Biochemist: The target is a DUF493 domain-containing protein from Phycisphaerae: MNNEMSSARPNFEYPCAWGYSLIAGQESHIHLAIRQTFGQHPVQIGELRKSSGGRWCAVNVDTTVTDESQRKSFLETLRKCVGIRYVL

The starting binder is a nanobody: QVQLAESGGGLVQAGGSLRLSCAASGRDAERLNMGWFRQAPGKERDFVAGIRWNGKITYYADSVKGRFTITRDNYKNTLYLQMDSLKPEDTAVYYCKGIYFDEDSGRVVDVWGQGTLVTVSS

Modelled complex:
């Protein structure tokens, strides 16, 4: 998905702090996606929030990534998880 | 829908400094991923600097690293770009960009400001 700042060429120095914002229609899908993607990799999971209409759930996941490959692999895996609408 | 408004552009001599502001307003304005882009005459719009919505992660194009600093005031929902050691090649229209999840449409959307001109004279 093209949720990144397109045409950007960022230079991150690894290891670094990173974060993912997950959006889904069901809370259970967010929890499953986090378990499937991070396993035992340390994460801090923020407060789950619901849209005013109740149709959407969102959560922020903060972690540390060791290199670009891991950062992109986490993103790609999250995007493929069942029920995950967007990863920001 | 979020709206973005840039300010702070102007004419400055090489070696000088400017500070750009981008005020975000509207529902969901506090959850934007934001960044600065610039477009010099005859060129494509290029990335300058970005900051993630949580404020913890900043990143810069190589051409501005060490000279420009992106910051964000989450209370005011305002993005800043401090530009120091300006060079004539920094001359461009600078645009603020936001990316956010719009719960009404159920989609991730891009929003751009109108642009603010920065001219760096030698």
């Amino acid at each position: 998905m093209n949720n990144e700042m397109s045409s950007a060429r960022p230079n991150f120095e690894y290891p670094c702090a990173w974060g993912y914002s997950l959006i889904a229609g069901q809370e259970s899908h967010i929890h499953l996606a986090i378990r499937q993607t991070f396993g035992q990799h340390p994460v801090q999971i923020g407060e789950l929030r619901k849209s005013s209409g109740g149709r959407w759930c969102a959560v922020n996941v903060d972690t540390t990534v060791t290199d670009e490959s891991q950062r992109k692999s986490f993103l790609e895996t999250l995007r493929k998880c069942v029920g995950i609408r967007y990863v920001l | 829908q979020v709206q973005l408004a840039e300010s702070g552009g102007g004419l400055v001599q090489a070696g000088g400094s400017l500070r750009l502001s981008c005020a975000a307003s509207g529902r969901d304005a506090e959850r934007l991923n934001m960044g600065w882009f610039r477009q010099a005459p005859g060129k494509e719009r290029d990335f300058v600097a970005g900051i993630r919505w949580n404020g913890k992660i900043t990143y810069y194009a190589d051409s501005v690293k060490g000279r420009f600093t992106i910051t964000r005031d989450n209370y005011k929902n305002t993005l800043y770009l401090q530009m120091d050691s300006l060079k004539p090649e920094d001359t461009a229209v600078y645009y603020c960009k936001g990316i956010y999840f719009d719960e009404d449409s159920g989609r991730v959307v891009d929003v751009w400001g109108q642009g603010t001109l920065v001219t760096v004279s030698s």

Where does it sit?

Structural biologist: Across the target's strands, from Trp18 and Asp62 to Ile23, Tyr86 and Leu88, and against nearby loops and helical Met5. Numbering is sequential along each chain, not by an antibody scheme. All structures and binding effects are computed rather than measured, and may be mistaken.

Biochemist: Each step is compared with the baseline, the best design so far. What about Tyr59Val + Phe101Tyr + Gly106Thr?

Structural biologist: Tyr59 rests on target Pro10 and Phe12, and Phe101 on Ile23, Trp56 and Tyr86, while Gly106's backbone hydrogen-bonds to Arg85. Predicted affinity falls sharply. No reliable pose emerges, perhaps because two aromatic contacts are disturbed together.

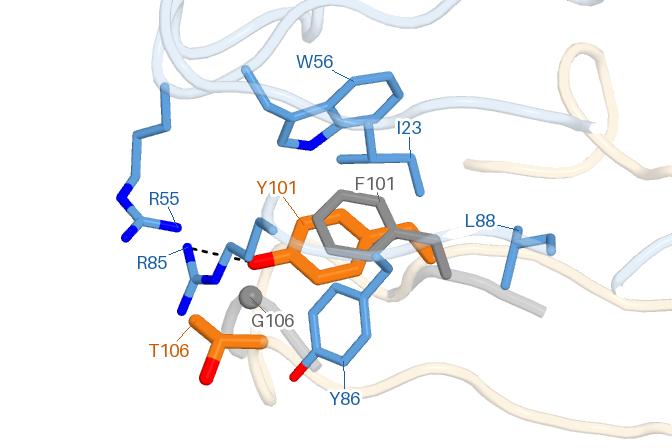
Phe101Tyr and Gly106Thr, old side chains gray and new orange, with target residues including Trp56, Arg85 and Tyr86 in blue. Each close-up shows one of several predicted models, with close polar atoms joined by dashes; the text goes by what most predictions agree on, which may be fewer bonds.

Biochemist: And Arg31Ala + Gly35Met + Arg52Thr + Trp53Leu?

Structural biologist: Arg31 lies against target Arg49, Gly35 grazes Met5, and Trp53 covers Ser21 and Asn60. Arg52 meets target Trp18 and hydrogen-bonds to the Gly19 and Leu88 backbones. The variant scores below the baseline. Its placement is uncertain, but threonine is probably too short to keep arginine's bonds.

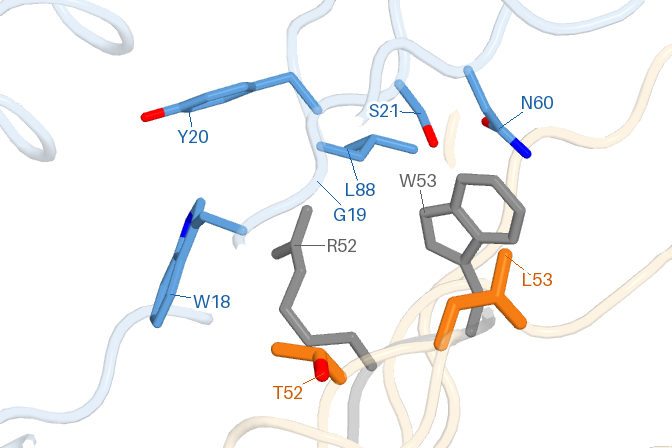
Trp53Leu and Arg52Thr beside target Trp18, Gly19 and Asn60.

Biochemist: What does Trp53His + Tyr59Leu + Gly106Met do?

Structural biologist: It alters the same contacts around target Asn60, Phe12 and Arg85, and is predicted to bind much more weakly. There is no dependable pose, though losing Tyr59's ring or Gly106's flexibility could matter.

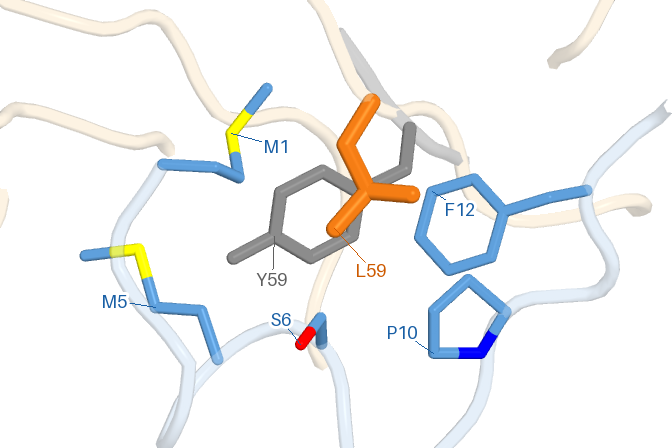
Tyr59Leu beside target Pro10 and Phe12.

Biochemist: And Met34Tyr + Arg52Ile + Thr58Gln + Phe101Met?

Structural biologist: Met34 and Thr58 only brush target Met5 and Phe12, whereas Arg52 holds the target backbone and Phe101 the Ile23 patch. This scores far below the baseline. It cannot be placed reliably; isoleucine's inability to form side-chain hydrogen bonds is one plausible cause.

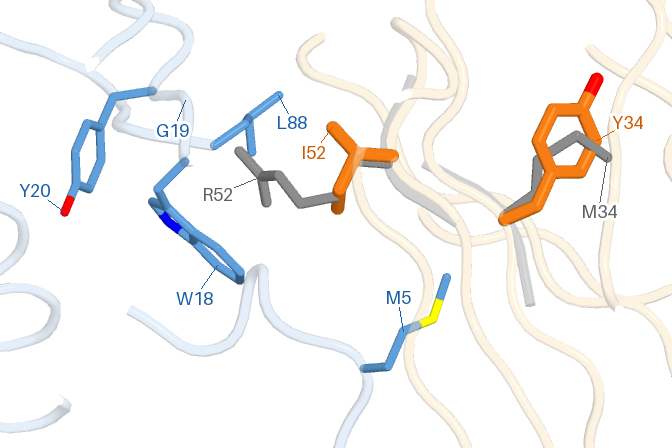
Arg52Ile and Met34Tyr laid onto the earlier pose, near target Met5, Trp18 and Leu88.

Biochemist: How about Glu30Tyr + Trp53Gly + Asn54Ser + Arg107Glu?

Structural biologist: Glu30 has no stable partner. Trp53 covers target Ser21 and Asn60, Asn54 bonds to target Asp62, and Arg107 skims Arg85 and Tyr86. Predicted affinity rises, making this the baseline. In a shifted pose, Tyr30 lies on target Arg49 and Ala58, and Ser54 keeps the Asp62 bond while touching Asn60. Gly53 and Glu107 make little or no contact. Binder Leu32 and Ile99 reach target Leu88, and binder Arg31 leaves the like-charged Arg49. Better packing and less repulsion may both help, but no substitution is isolated.

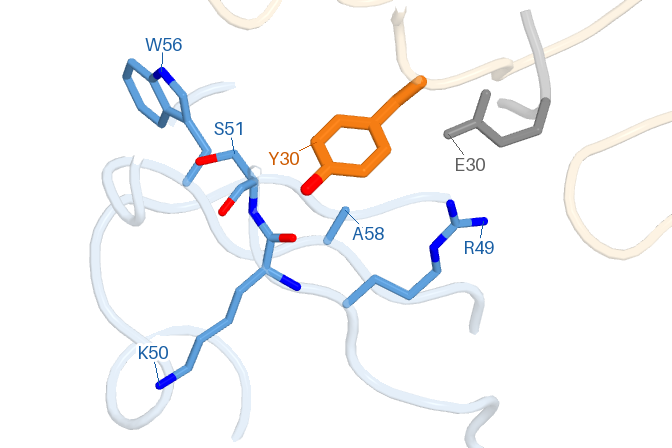
Glu30Tyr near target Arg49 and Ala58, with the old binder laid onto the new pose.

Biochemist: From there, Leu32Tyr + Ser54Leu + Phe101Tyr?

Structural biologist: Leu32 touches target Tyr86 and Leu88, Ser54 meets Asn60 and Asp62, and Phe101 contacts Ile23, Trp56 and Arg85. Predicted affinity falls steeply. Tyr32 moves to target Ser21 and Ala58, Leu54 adds Gln44, and Tyr101 hydrogen-bonds to Arg85. The pose shifts, perhaps to accommodate the larger side chains, and binder Arg52 loses its Leu88 bond.

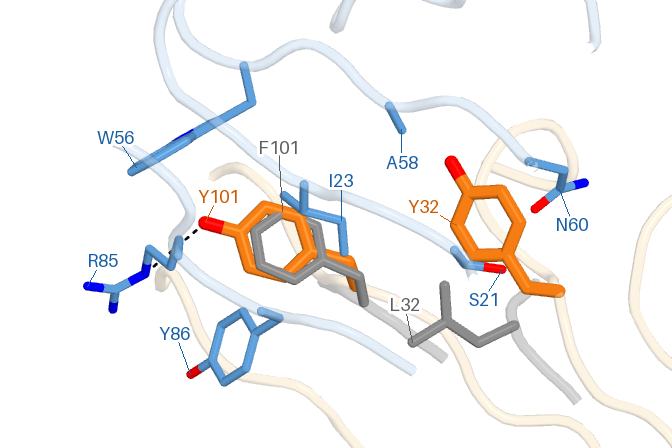
Phe101Tyr and Leu32Tyr among target Ser21, Ile23, Ala58 and Arg85.

Biochemist: And Asn33Asp + Gly53Trp + Ser54Asn + Asp104Ser?

Structural biologist: Asn33 sits on target Leu88, Ser54 bonds to Asp62, Gly53 grazes Ser21 and Asn60, and Asp104 brushes Arg55. The result scores far lower, with no trustworthy pose. Tryptophan at 53 may no longer fit the shifted interface.

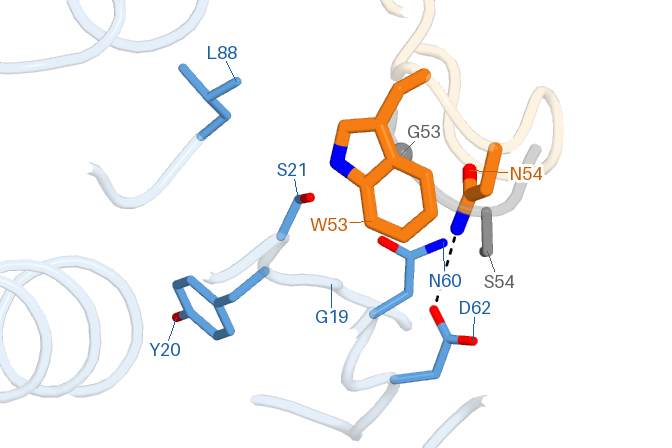
Gly53Trp and Ser54Asn near target Ser21, Asn60 and Asp62.

Biochemist: What about Tyr30Ser + Arg52Thr + Gly53Leu + Ile99His?

Structural biologist: Tyr30 covers target Arg49 and Ala58, Gly53 lies near Ser21, and Arg52 and Ile99 both engage Leu88. Much weaker binding is predicted. The pose is unresolved, plausibly because several supports go at once.

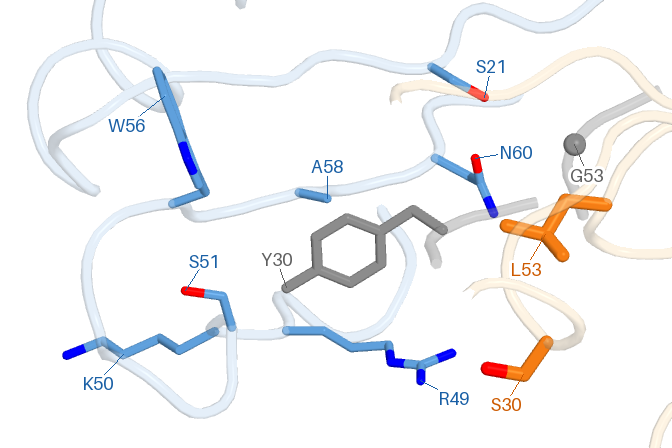
Tyr30Ser and Gly53Leu laid onto the earlier pose, near target Ser21, Arg49 and Ala58.

Biochemist: And Asp28Pro + Tyr30Glu + Lys56Arg + Ser105Arg?

Structural biologist: Tyr30 packs as before, Lys56 skims target Asp62, and the others lack steady partners. Predicted affinity falls. None of the new residues holds a contact, and binder Leu32 slips off target Tyr86 and Leu88. Losing the ring at 30 seems the likeliest cause.

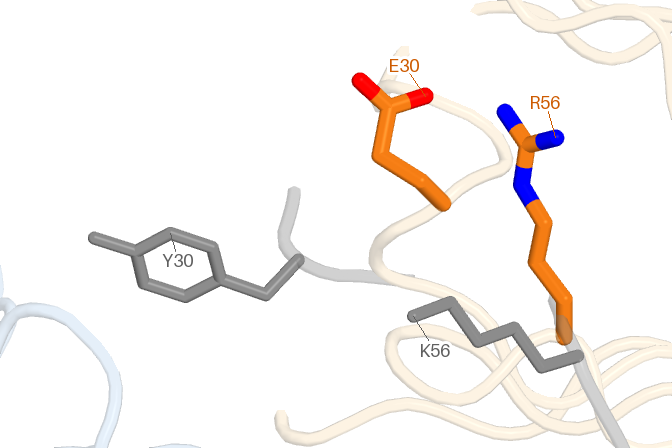
Tyr30Glu and Lys56Arg, with the old binder laid onto the new pose and no target residue close enough to draw.

Biochemist: How does Leu32Ile + Ser54Gln + Tyr59Ser fare?

Structural biologist: The old residues touch target Tyr86 and Leu88, Asn60 and Asp62, and Pro10 and Phe12, respectively. This step scores below the baseline. Ile32 loses its partners, Gln54 only grazes Asn60, and Ser59 keeps just Phe12. A salt bridge from binder Lys56 to target Asp62 apparently cannot compensate.

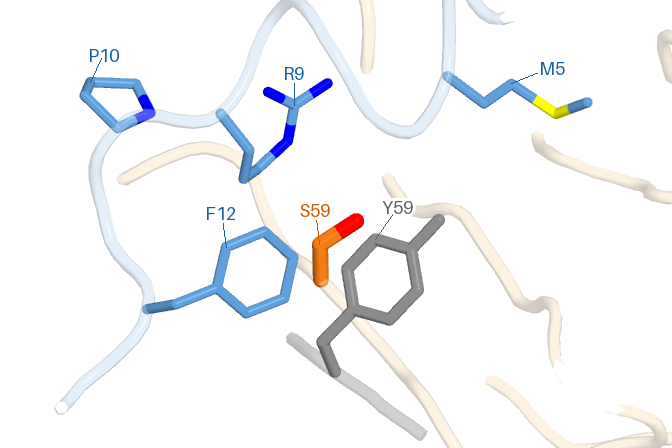
Tyr59Ser beside target Pro10 and Phe12.

Biochemist: And Tyr30Glu + Tyr59Asp + Val108Thr?

Structural biologist: The tyrosines cover the target's Arg49 and Pro10 patches, and Val108 touches Tyr86. The variant is predicted to bind more weakly. Glu30 forms a salt bridge with target Arg49 and Thr108 hydrogen-bonds to Asn3, but Asp59 loses Pro10. Polar groups pay to shed water, so these bonds may not repay the lost aromatic packing.

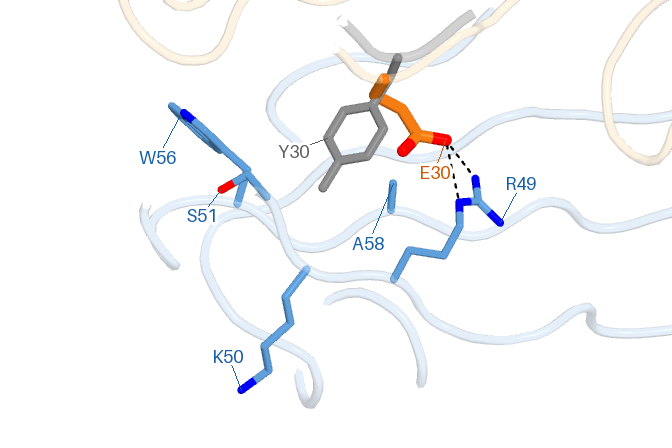
Tyr30Glu beside target Arg49 and Ala58.

Biochemist: What about Ser105Arg alone?

Structural biologist: Ser105 has no lasting target contact. Predicted affinity is essentially unchanged, and the baseline stays. Arginine finds no partner either, presumably facing solvent.

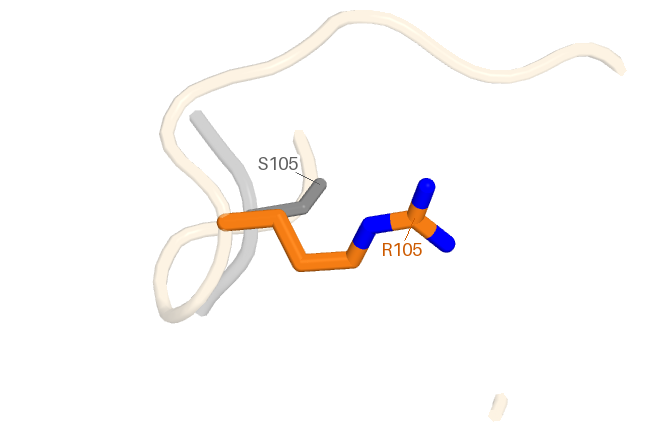
Ser105Arg, with no target residue close enough to draw.

Biochemist: And Leu32Ile + Lys56Arg + Ile57Met + Val108Trp?

Structural biologist: Leu32 and Val108 share target Tyr86, Lys56 brushes Asp62, and Ile57 rests on Ala17 and Trp18. This scores far below the baseline. Without a credible pose, I can only suspect that the reshaped hydrophobic side chains fit poorly.

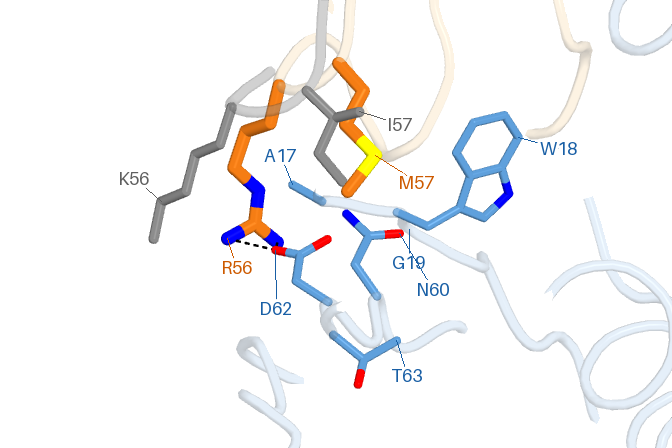
Ile57Met and Lys56Arg near target Ala17, Trp18 and Asp62.

Biochemist: What does Tyr30Phe + Leu32Phe + Ser54Leu + Ile99Leu do?

Structural biologist: Tyr30 meets target Arg49 and Ala58, Ser54 bonds to Asp62, and Leu32 and Ile99 share Leu88. The step scores about level and is not kept. Phe30 spreads along the target's Arg49 loop, Phe32 reaches Ser21 and Ile23, and Leu54 adds Gln44. However, Leu99 disengages and binder Arg52 loses its Leu88 bond, so gains and losses may cancel. Since Leu54 is tolerated here, the tyrosines look more suspect in Leu32Tyr + Ser54Leu + Phe101Tyr.

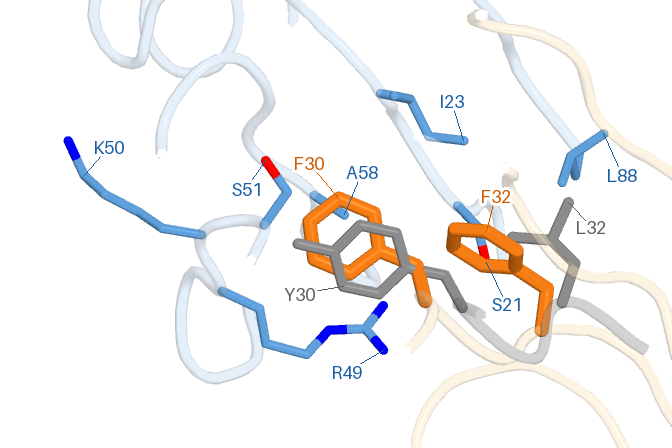
Tyr30Phe and Leu32Phe among target Ile23, Arg49, Ala58 and Leu88.

Biochemist: And Asp28Pro alone?

Structural biologist: Asp28 has no stable target partner. Predicted affinity rises, and this becomes the baseline. Proline has no partner either, though binder Tyr59 gains target Trp18. The contacts hardly explain the result; proline may stiffen the loop carrying Tyr30.

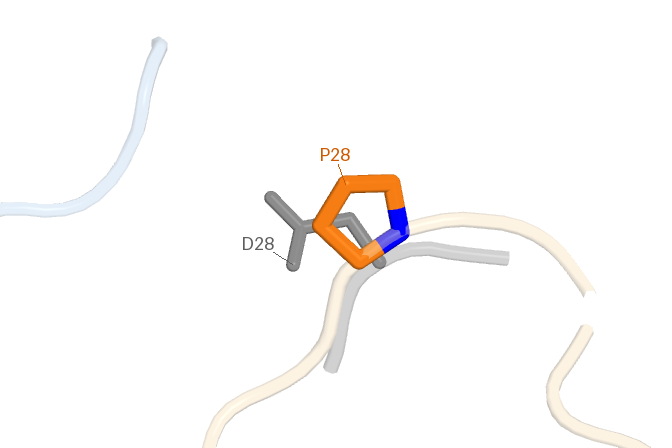
Asp28Pro, with no target residue close enough to draw.

Biochemist: How about Tyr30Glu + Gly53Trp + Ser54Asn + Lys56Arg?

Structural biologist: Tyr30 now also hydrogen-bonds to the backbone of the target's Arg49 loop. Ser54 bonds to target Asp62, while Gly53 and Lys56 make glancing contacts nearby. Predicted affinity falls sharply. Glu30 pairs with target Arg49 and Trp53 meets Gly19, Tyr20 and Asn60, but Asn54 loses the hydrogen bond and Arg56 is unengaged. Removing the ring at 30 while adding bulk at 53 probably displaces the binder.

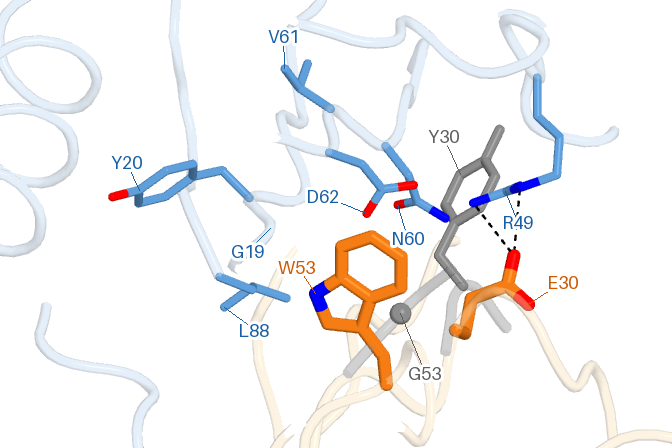
Gly53Trp and Tyr30Glu near target Gly19, Tyr20, Arg49 and Asn60.

Biochemist: And Arg31Leu + Asn33Asp + Lys56Arg?

Structural biologist: Arg31 has no steady partner, Asn33 touches target Met5 and Leu88, and Lys56 skims Gln44 and Asp62. This is predicted to bind more tightly and becomes the baseline. Arg56 forms a salt bridge with target Asp62, Asp33 keeps Met5, and Leu31 grazes Ser21, which binder Leu32 now contacts too. The bridge may help, but Arg56 shows none in earlier combinations, so it seems to depend on its surroundings.

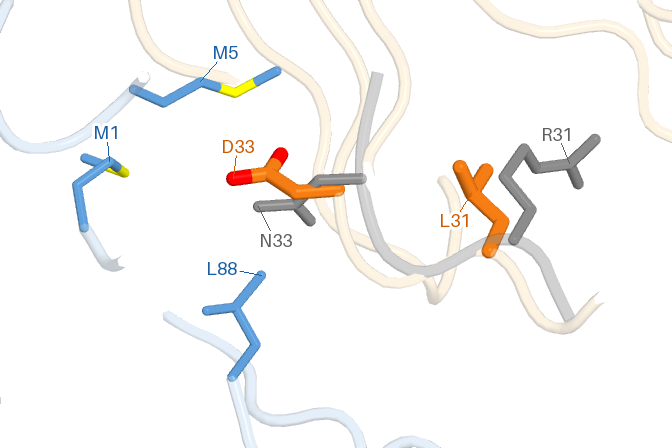
Asn33Asp and Arg31Leu with target Met1, Met5 and Leu88.

Biochemist: Which design is best overall?

Structural biologist: The one carrying Asp28Pro + Glu30Tyr + Arg31Leu + Asn33Asp + Trp53Gly + Asn54Ser + Lys56Arg + Arg107Glu. It has a confidently modelled interface and scores far above the start: QVQLAESGGGLVQAGGSLRLSCAASGRPAYLLDMGWFRQAPGKERDFVAGIRGSGRITYYADSVKGRFTITRDNYKNTLYLQMDSLKPEDTAVYYCKGIYFDEDSGEVVDVWGQGTLVTVSS

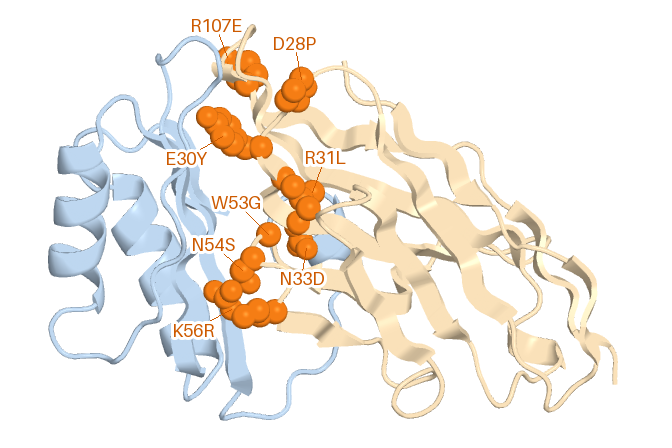
The final complex, target pale blue and binder pale orange, with side chains that differ from the start as orange spheres.

Biochemist: So what does this target want from a binder?

Structural biologist: The predictions favor aromatic rings at binder 30, against target Arg49 and Ala58; at 59, against Pro10, Phe12 and Trp18; and at 101, preferably phenylalanine, against Ile23, Trp56 and Tyr86. Hydrophobic Leu32 and Ile99 cover target Leu88, Ile57 covers Trp18, and Arg52 bonds to the target backbone. Ser54 and Arg56 complement target Asp62, while Glu107 ends up paired with target Arg85. Proline at 28 is the only substitution predicted to help on its own.

The rest is inferred from combinations, which argue against glutamate or serine at 30, shortening Arg52, removing the ring at 59, and restoring bulk at 53 once glycine is there. Here the predictions favor salt bridges that accompany aromatic packing over ones that replace it.